Mutations in a minibinder against a Gloeophyllaceae ubiquitin-like protein

A methionine projecting from a helix marked the site on the target, a ubiquitin-like protein from Gloeophyllaceae. Beside it lay a strand whose backbone was available for pairing. Every structure and outcome below reflects how a structure prediction model saw the interface, and none was measured in a laboratory.

Target sequence: MTDDPPSTSASPKKPALQIQLIFQNNVIPFRVRPNTPARKFLDTALNMWHLDRGSVRFVYNGKRVREEDTPEQLGMENGDEVDVLIEQFGGSSS

Starting 63-residue binder: NGENEDEERERLERLFIRLFEELKRAKKNGAPYSTLRRIIRALDRVLKKMDPDIEVDWEEMLQ

Computed backbone of the complex, before any changes:
């Protein structure tokens, strides 16, 4: 028999990172594990902001964040920010 | 059986978006905290079903 105790005894030190995604003055404060693939929180942000994956890029510390990257692979720390930027298309080719 | 996780995930995503729009609307209309908390808990349940490894700090986001 599995009972859910009513009082919360949550672990006091979860290995979670707060990563903020920022798009045009909008912020979503995520909490993720260091080994969580970025696609999980990137997809959530896209859904919340009604953005197409192909219409934006994600940048952390000057580097493009890929779906398969993790916060630990990128060296993210608690409170770090990821910028969501409009992807430029062929109109800017030279 | 040909049922797959893609169809269920799309259902959850639509529900998540609808609940988030409801949360934004309730906050804009000055709904009491009990109403906002109910919507947040529903959002959390759906999010956990889609991606159990992520959380959103809804209270911080709604400031």
């Amino acid at each position: 028999m599995t009972d859910d105790p009513p009082s919360t005894s949550a672990s006091p030190k979860k290995p979670a990172l707060q990563i903020q995604l920022i798009f045009q003055n909008n912020v979503i404060p995520f909490r993720v594990r260091p080994n969580t693939p970025a696609r999980k929180f990137l997809d959530t942000a896209l859904n919340m902001w009604h953005l197409d994956r192909g219409s934006v890029r994600f940048v952390y510390n000057g580097k493009r964040v890929r779906e398969e990257d993790t916060p630990e692979q990128l060296g993210m720390e608690n409170g770090d920010e990821v910028d969501v930027l409009i992807e430029q298309f062929g109109g800017s080719s030279s | 059986n040909g049922e797959n996780e893609d169809e269920e995930r799309e259902r959850l995503e639509r529900l998540f978006i609808r609940l988030f729009e409801e949360l934004k609307r309730a906050k804009k209309n000055g709904a009491p905290y009990s109403t906002l908390r109910r919507i947040i808990r529903a959002l959390d349940r759906v999010l956990k079903k889609m991606d159990p490894d992520i959380e959103v700090d809804w209270e911080e986001m709604l400031q």

Initially, binder Phe16, Phe20, Trp58 and Met61 surrounded that methionine, target Met48, while binder residues 54 to 57 ran along the target strand. Each design was compared with the parent sequence, meaning the best binder up to that point.

With N1S and W58F, the binder was predicted to bind more tightly. Residue 1 had no stable contact in either form, while Phe58 rested on target Met48 as the tryptophan had. The smaller ring may have fitted better, although the mutations were not tested separately. Both were carried forward.

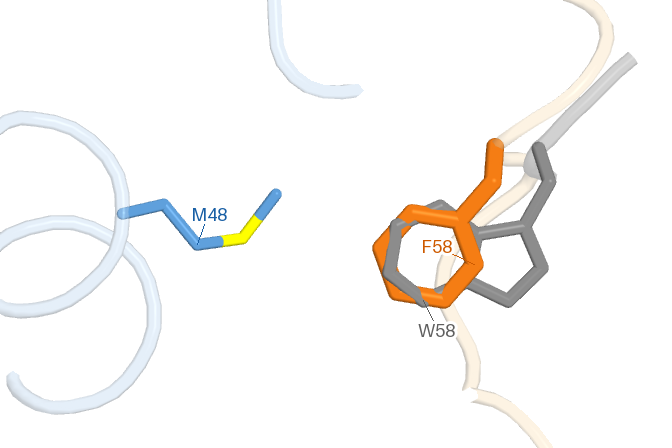
W58F beside target Met48, with the old side chain in gray, the new one in orange and the target in blue. Dashes in these pictures mark polar contacts in a single prediction; some don't hold up in repeat predictions, and the text doesn't count them.

The K24P and E55K design was computed to be strongly unfavorable. Lys55 kept the backbone hydrogen bond to target Arg31 but brought like charges together. Pro24 lost the lysine's glancing contact with target Met48 and His50, and may have distorted the binder's first helix.

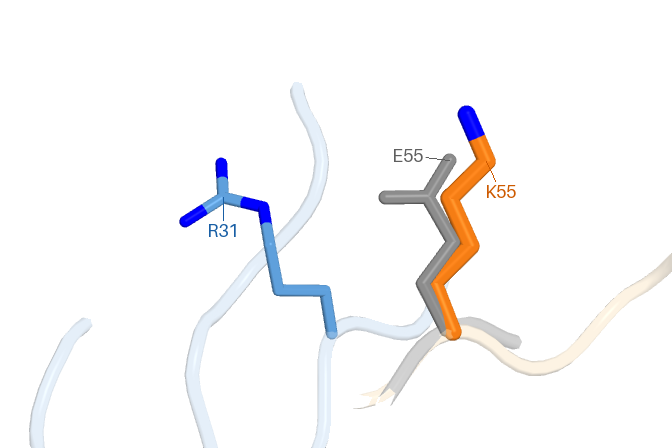
E55K and target Arg31.

F16Y with D51T weakened predicted binding greatly. Tyr16 still lay against target Thr44 and Met48, though it added a hydroxyl to largely nonpolar surroundings. Neutral Thr51 gave up the aspartate's salt bridge to target Lys40. Either change could have been costly.

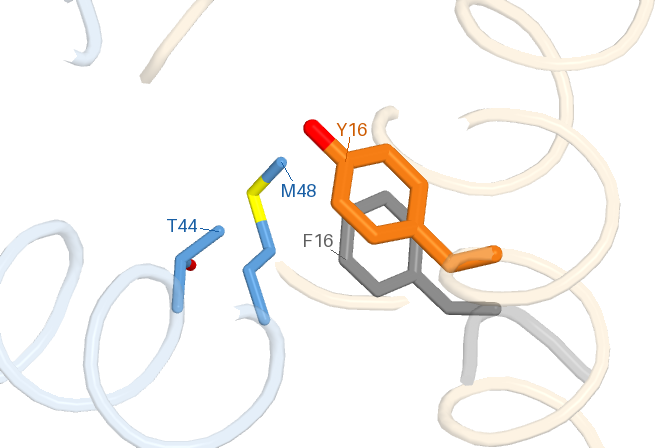
F16Y with target Thr44 and Met48.

The design carrying E55D and D57N was predicted to bind more weakly. Both residues retained their backbone hydrogen bonds, to target Arg31 and Pro29 respectively, so the contacts did not explain the decline.

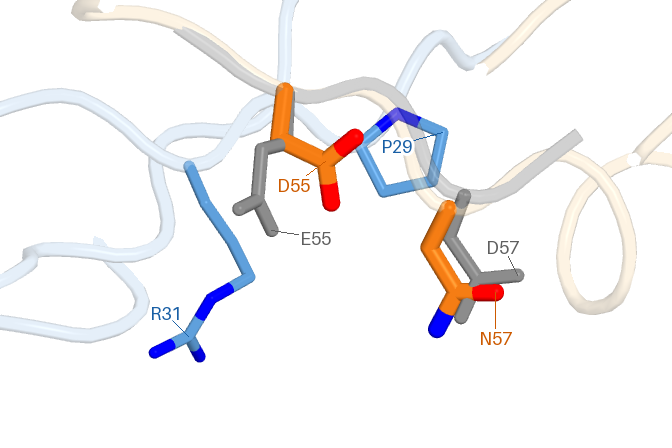
E55D and D57N alongside target Pro29 and Arg31.

Together, E21V and E55Q were computed to be unfavorable. Binder Glu21 had hydrogen-bonded to target His50, whereas valine, whose side chain cannot do so, made no lasting contact. Gln55 preserved the backbone pairing with target Arg31 but removed a complementary charge.

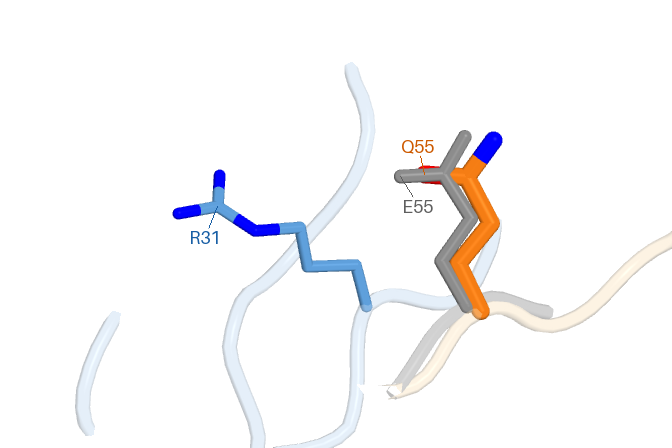
E55Q next to target Arg31.

F20L and E21Q gave a design predicted to bind much more weakly. Leu20 still met target Met48, but without an aromatic face, which often suits methionine sulfur. Gln21 lost the hydrogen bond to target His50 despite being polar, hinting that an acidic group mattered there.

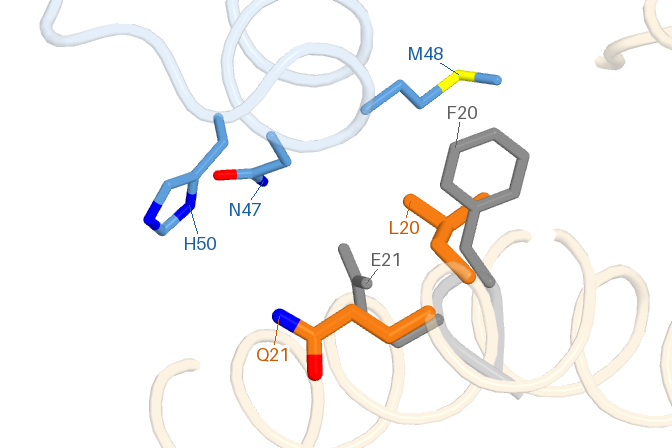
F20L and E21Q with target Asn47, Met48 and His50.

The combination of D53I and I54L was computed to be highly unfavorable, and the binder could not be placed reliably. In the parent sequence, Asp53 had formed a salt bridge with target Arg33, and Ile54 had sat against target Val32 and Lys40. Losing the charge or shifting the side-chain branch may have unsettled the start of the binder strand.

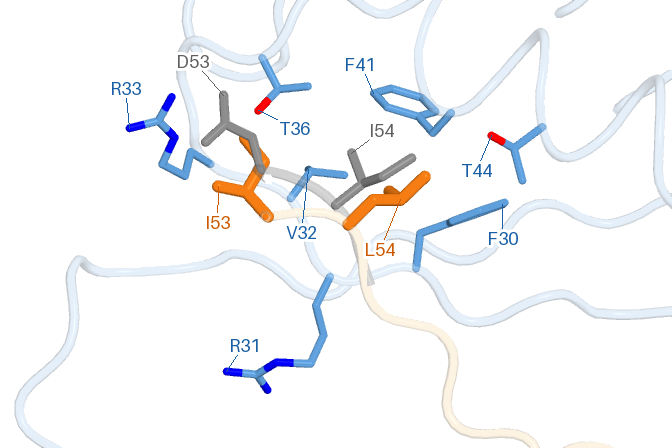
D53I and I54L near target residues including Val32, Arg33 and Phe41.

E5P and E60R were computed to be favorable, and both entered the parent sequence. Position 5 still made no consistent contact, and Arg60 leaned on target Pro29 just as the glutamate had. The contacts offered no explanation, although proline is often well accommodated near the start of a helix, where Pro5 sat.

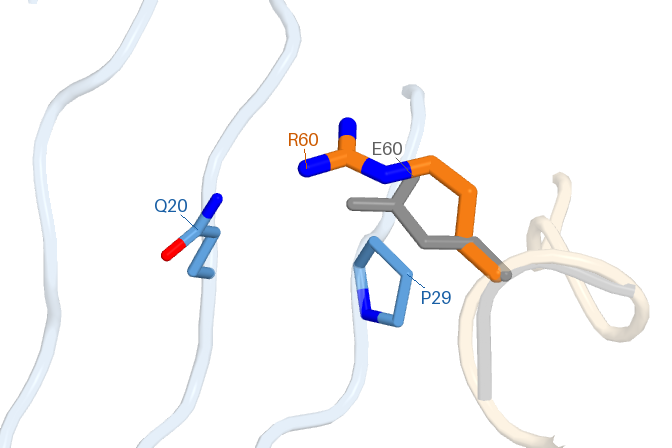
E60R with target Gln20 and Pro29.

After G2N and E21D, the binder was predicted to bind more tightly. Loop residue 2 did not engage the target before or after. Asp21 kept the hydrogen bond to target His50 while shedding the glutamate's broader contact with it. A shorter acid may have held that bond with less flexibility to lose, but its contribution was not isolated. Both mutations were retained.

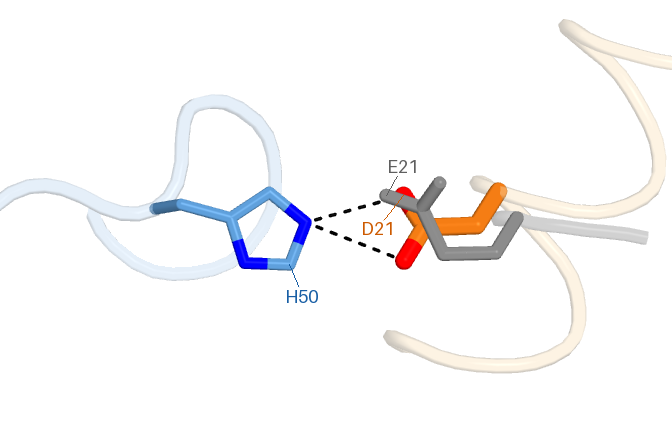
E21D and target His50.

I17V with R60H left predicted binding essentially unchanged, and the parent sequence was kept. Val17 took over the contact with target Asn47, and His60 the one with target Pro29, suggesting some latitude at both positions.

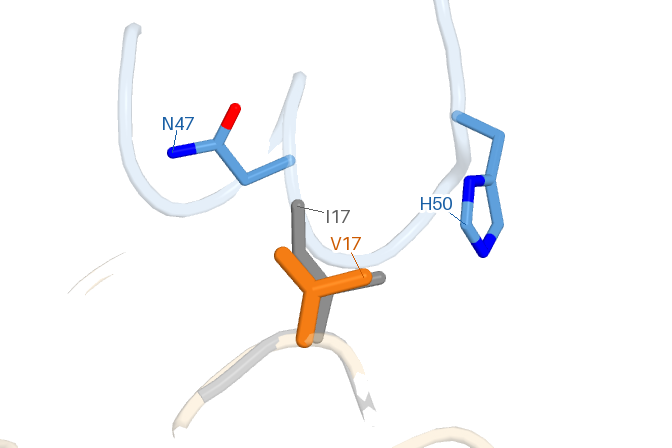
I17V beside target Asn47 and His50.

The R9N and R11M design was predicted to bind more weakly. Neither position held a steady contact with the target in either form. Any cause was presumably indirect, such as altered charge or stability in the binder's first helix.

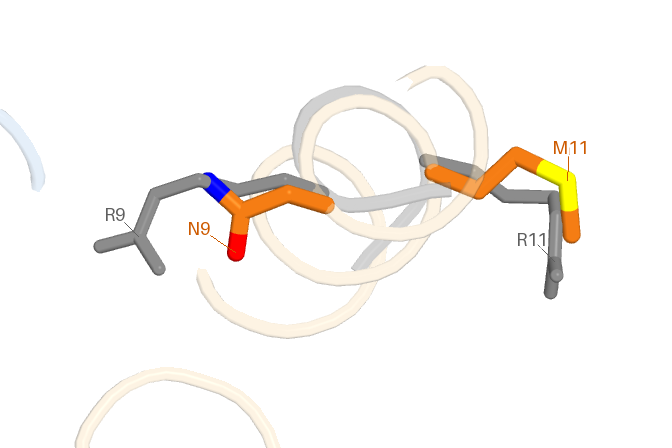
R9N and R11M, with no target residue near enough to be drawn.

Introducing F20I and D53Q was computed to be unfavorable. Ile20 remained on target Met48, without the aromatic ring. Binder Asp53, which by then touched target Arg33 and formed a salt bridge with target Lys40, became a glutamine that merely rested against the lysine. New contacts, including a salt bridge from binder Asp51 to the same lysine, apparently did not compensate.

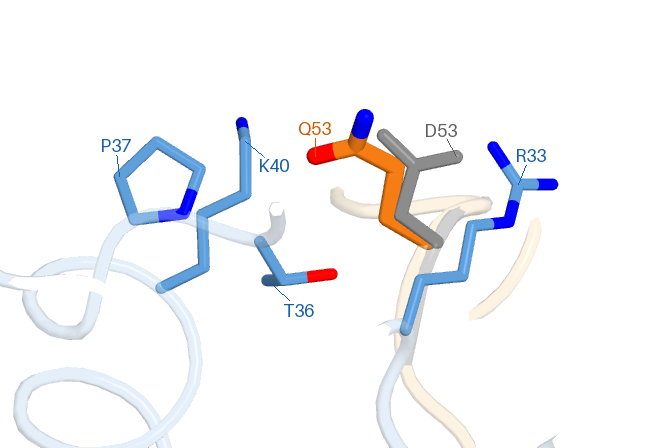
D53Q with target Arg33, Thr36, Pro37 and Lys40.

Much weaker binding was predicted for F20M and I54F, with no dependable arrangement of the complex. The mutations removed a ring beside target Met48 and added one where binder Ile54 had met target Val32 and Lys40. Crowding at the latter spot was a plausible but unproven cause.

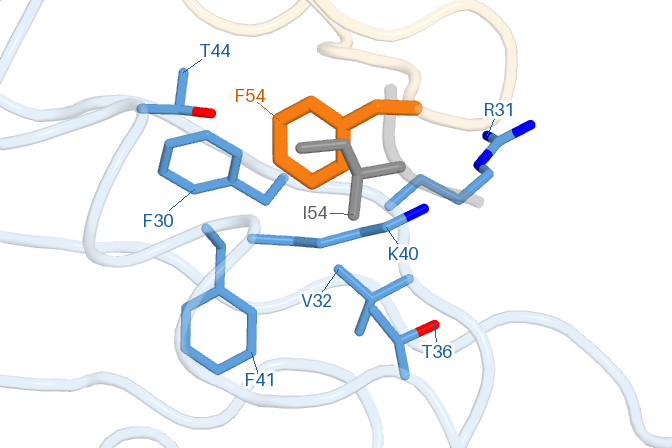
I54F among target residues including Phe30, Val32, Lys40 and Phe41.

I17F paired with I54L was computed to be strongly unfavorable. Leu54 contacted target Phe30, Phe41 and Thr44 in place of Val32 and Lys40, suggesting that even an isomer of isoleucine seated differently. The larger Phe17 reached target His50 as well as Asn47, and binder Asp21 lost its hydrogen bond to that histidine, perhaps displaced by the ring.

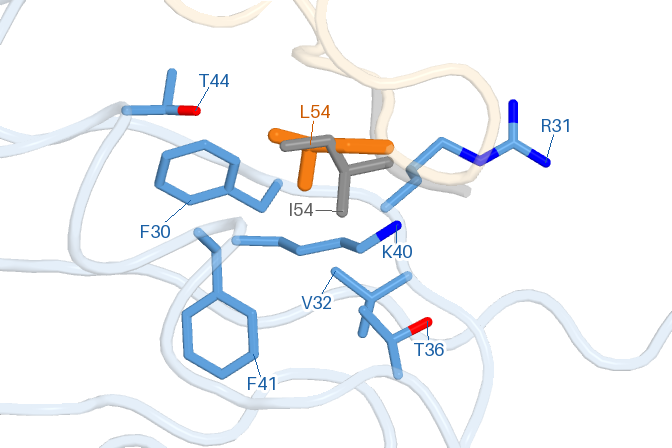
I54L with target residues including Phe30, Val32, Lys40, Phe41 and Thr44.

The binder bearing D21F and V56F was predicted to bind far more weakly, and its position on the target was uncertain. Phe21 lacked the acid that had bonded to target His50. Phe56 may have been too bulky for the place valine had occupied against target Ile28 and Phe30.

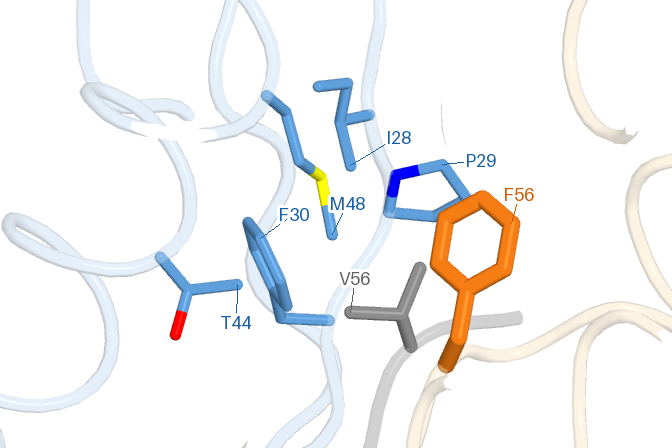
V56F near target Ile28, Pro29, Phe30, Thr44 and Met48.

For I54K and E55Q, the computed effect was very unfavorable, and no trustworthy placement emerged. Lys54 would have put a positive charge beside target Val32 and Lys40, where a nonpolar side chain had been. Gln55 could not sustain the salt bridge that Glu55 made with target Arg31 in the parent sequence.

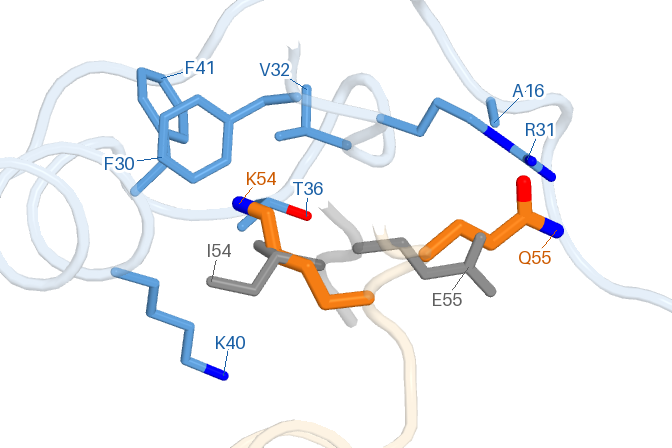
I54K and E55Q overlaid on the parent's pose, near target residues including Arg31, Val32 and Lys40.

E13D and L47R produced a design predicted to bind much more weakly. Both positions had only grazed the target, and now Asp13 hydrogen-bonded to target Asn47 and Arg47 to target Thr44. However, binder Phe16 lost contact with that threonine. The new bonds may not have repaid the cost of disturbed packing or of replacing a helix leucine with a charged residue.

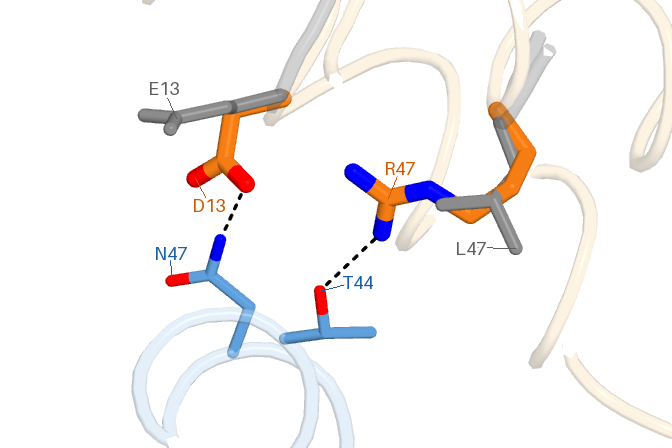
E13D and L47R with target Thr44 and Asn47.

The E55Q and M61Y mutations were computed to be unfavorable. Gln55 kept its backbone pairing with target Arg31, but the salt bridge became an ordinary hydrogen bond. Tyr61 stayed against target Ile28 and Pro29 while missing target Met48, which the flexible methionine had also reached.

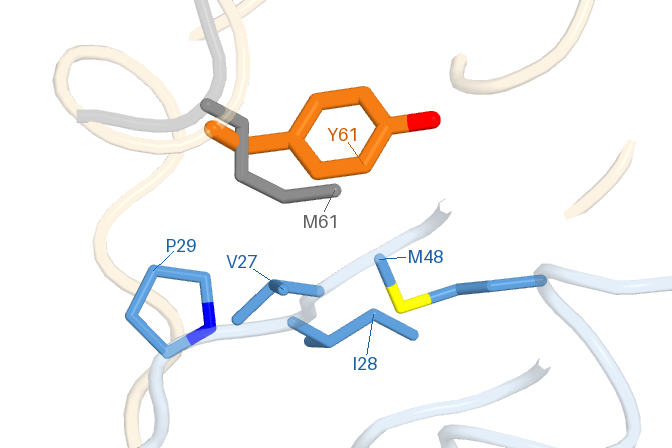
M61Y beside target Val27, Ile28, Pro29 and Met48.

With I17Q and F58V, predicted binding fell sharply, and the complex could not be modelled with confidence. Gln17 replaced a nonpolar contact with target Asn47, and Val58 was probably too short to cover target Met48 as phenylalanine had. Their separate effects remained unknown.

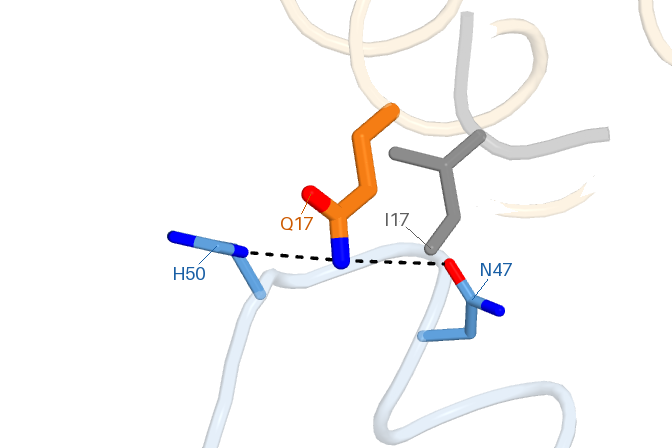
I17Q with target Asn47 and His50.

The best design overall carried N1S, G2N, E5P, E21D, W58F and E60R. It was predicted to bind much more tightly than the starting binder, and its interface was modelled with confidence.

Final sequence: SNENPDEERERLERLFIRLFDELKRAKKNGAPYSTLRRIIRALDRVLKKMDPDIEVDFERMLQ

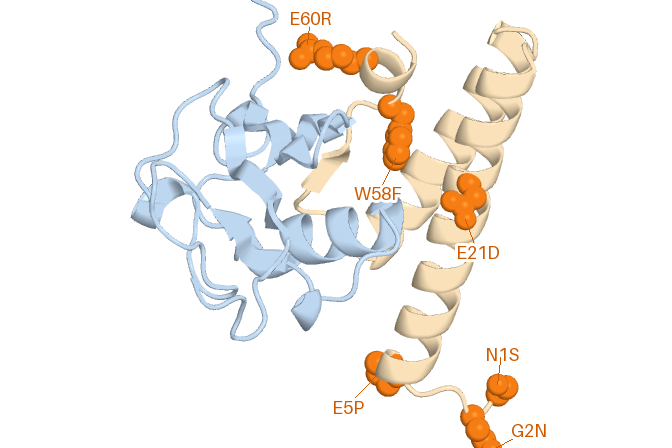
The final complex, with the target in pale blue, the binder in pale orange and side chains that differ from the start as orange spheres.

Because mutations came in pairs, preferences at single positions remained inferences. The predictions favored a nonpolar enclosure for target Met48, built from binder Phe16, Phe20, Phe58 and a flexible Met61. They also favored backbone pairing from binder Glu55 and Asp57 to target Arg31 and Pro29, supported by the binder's beta-branched Ile54 and Val56. Acids suited the edges, with binder Asp21 at target His50, binder Asp51 and Asp53 near target Lys40, and binder Glu55 at target Arg31. Binder position 17 accepted isoleucine or valine, and position 60 arginine or histidine.

The predictions argued against replacing binder Ile54, enlarging Val56, removing the rings at 20 or 58, placing tyrosine at 16 or 61, neutralizing the interface acids, or putting proline well inside the first helix. Extra hydrogen bonds were not favored when they came at the expense of existing nonpolar packing.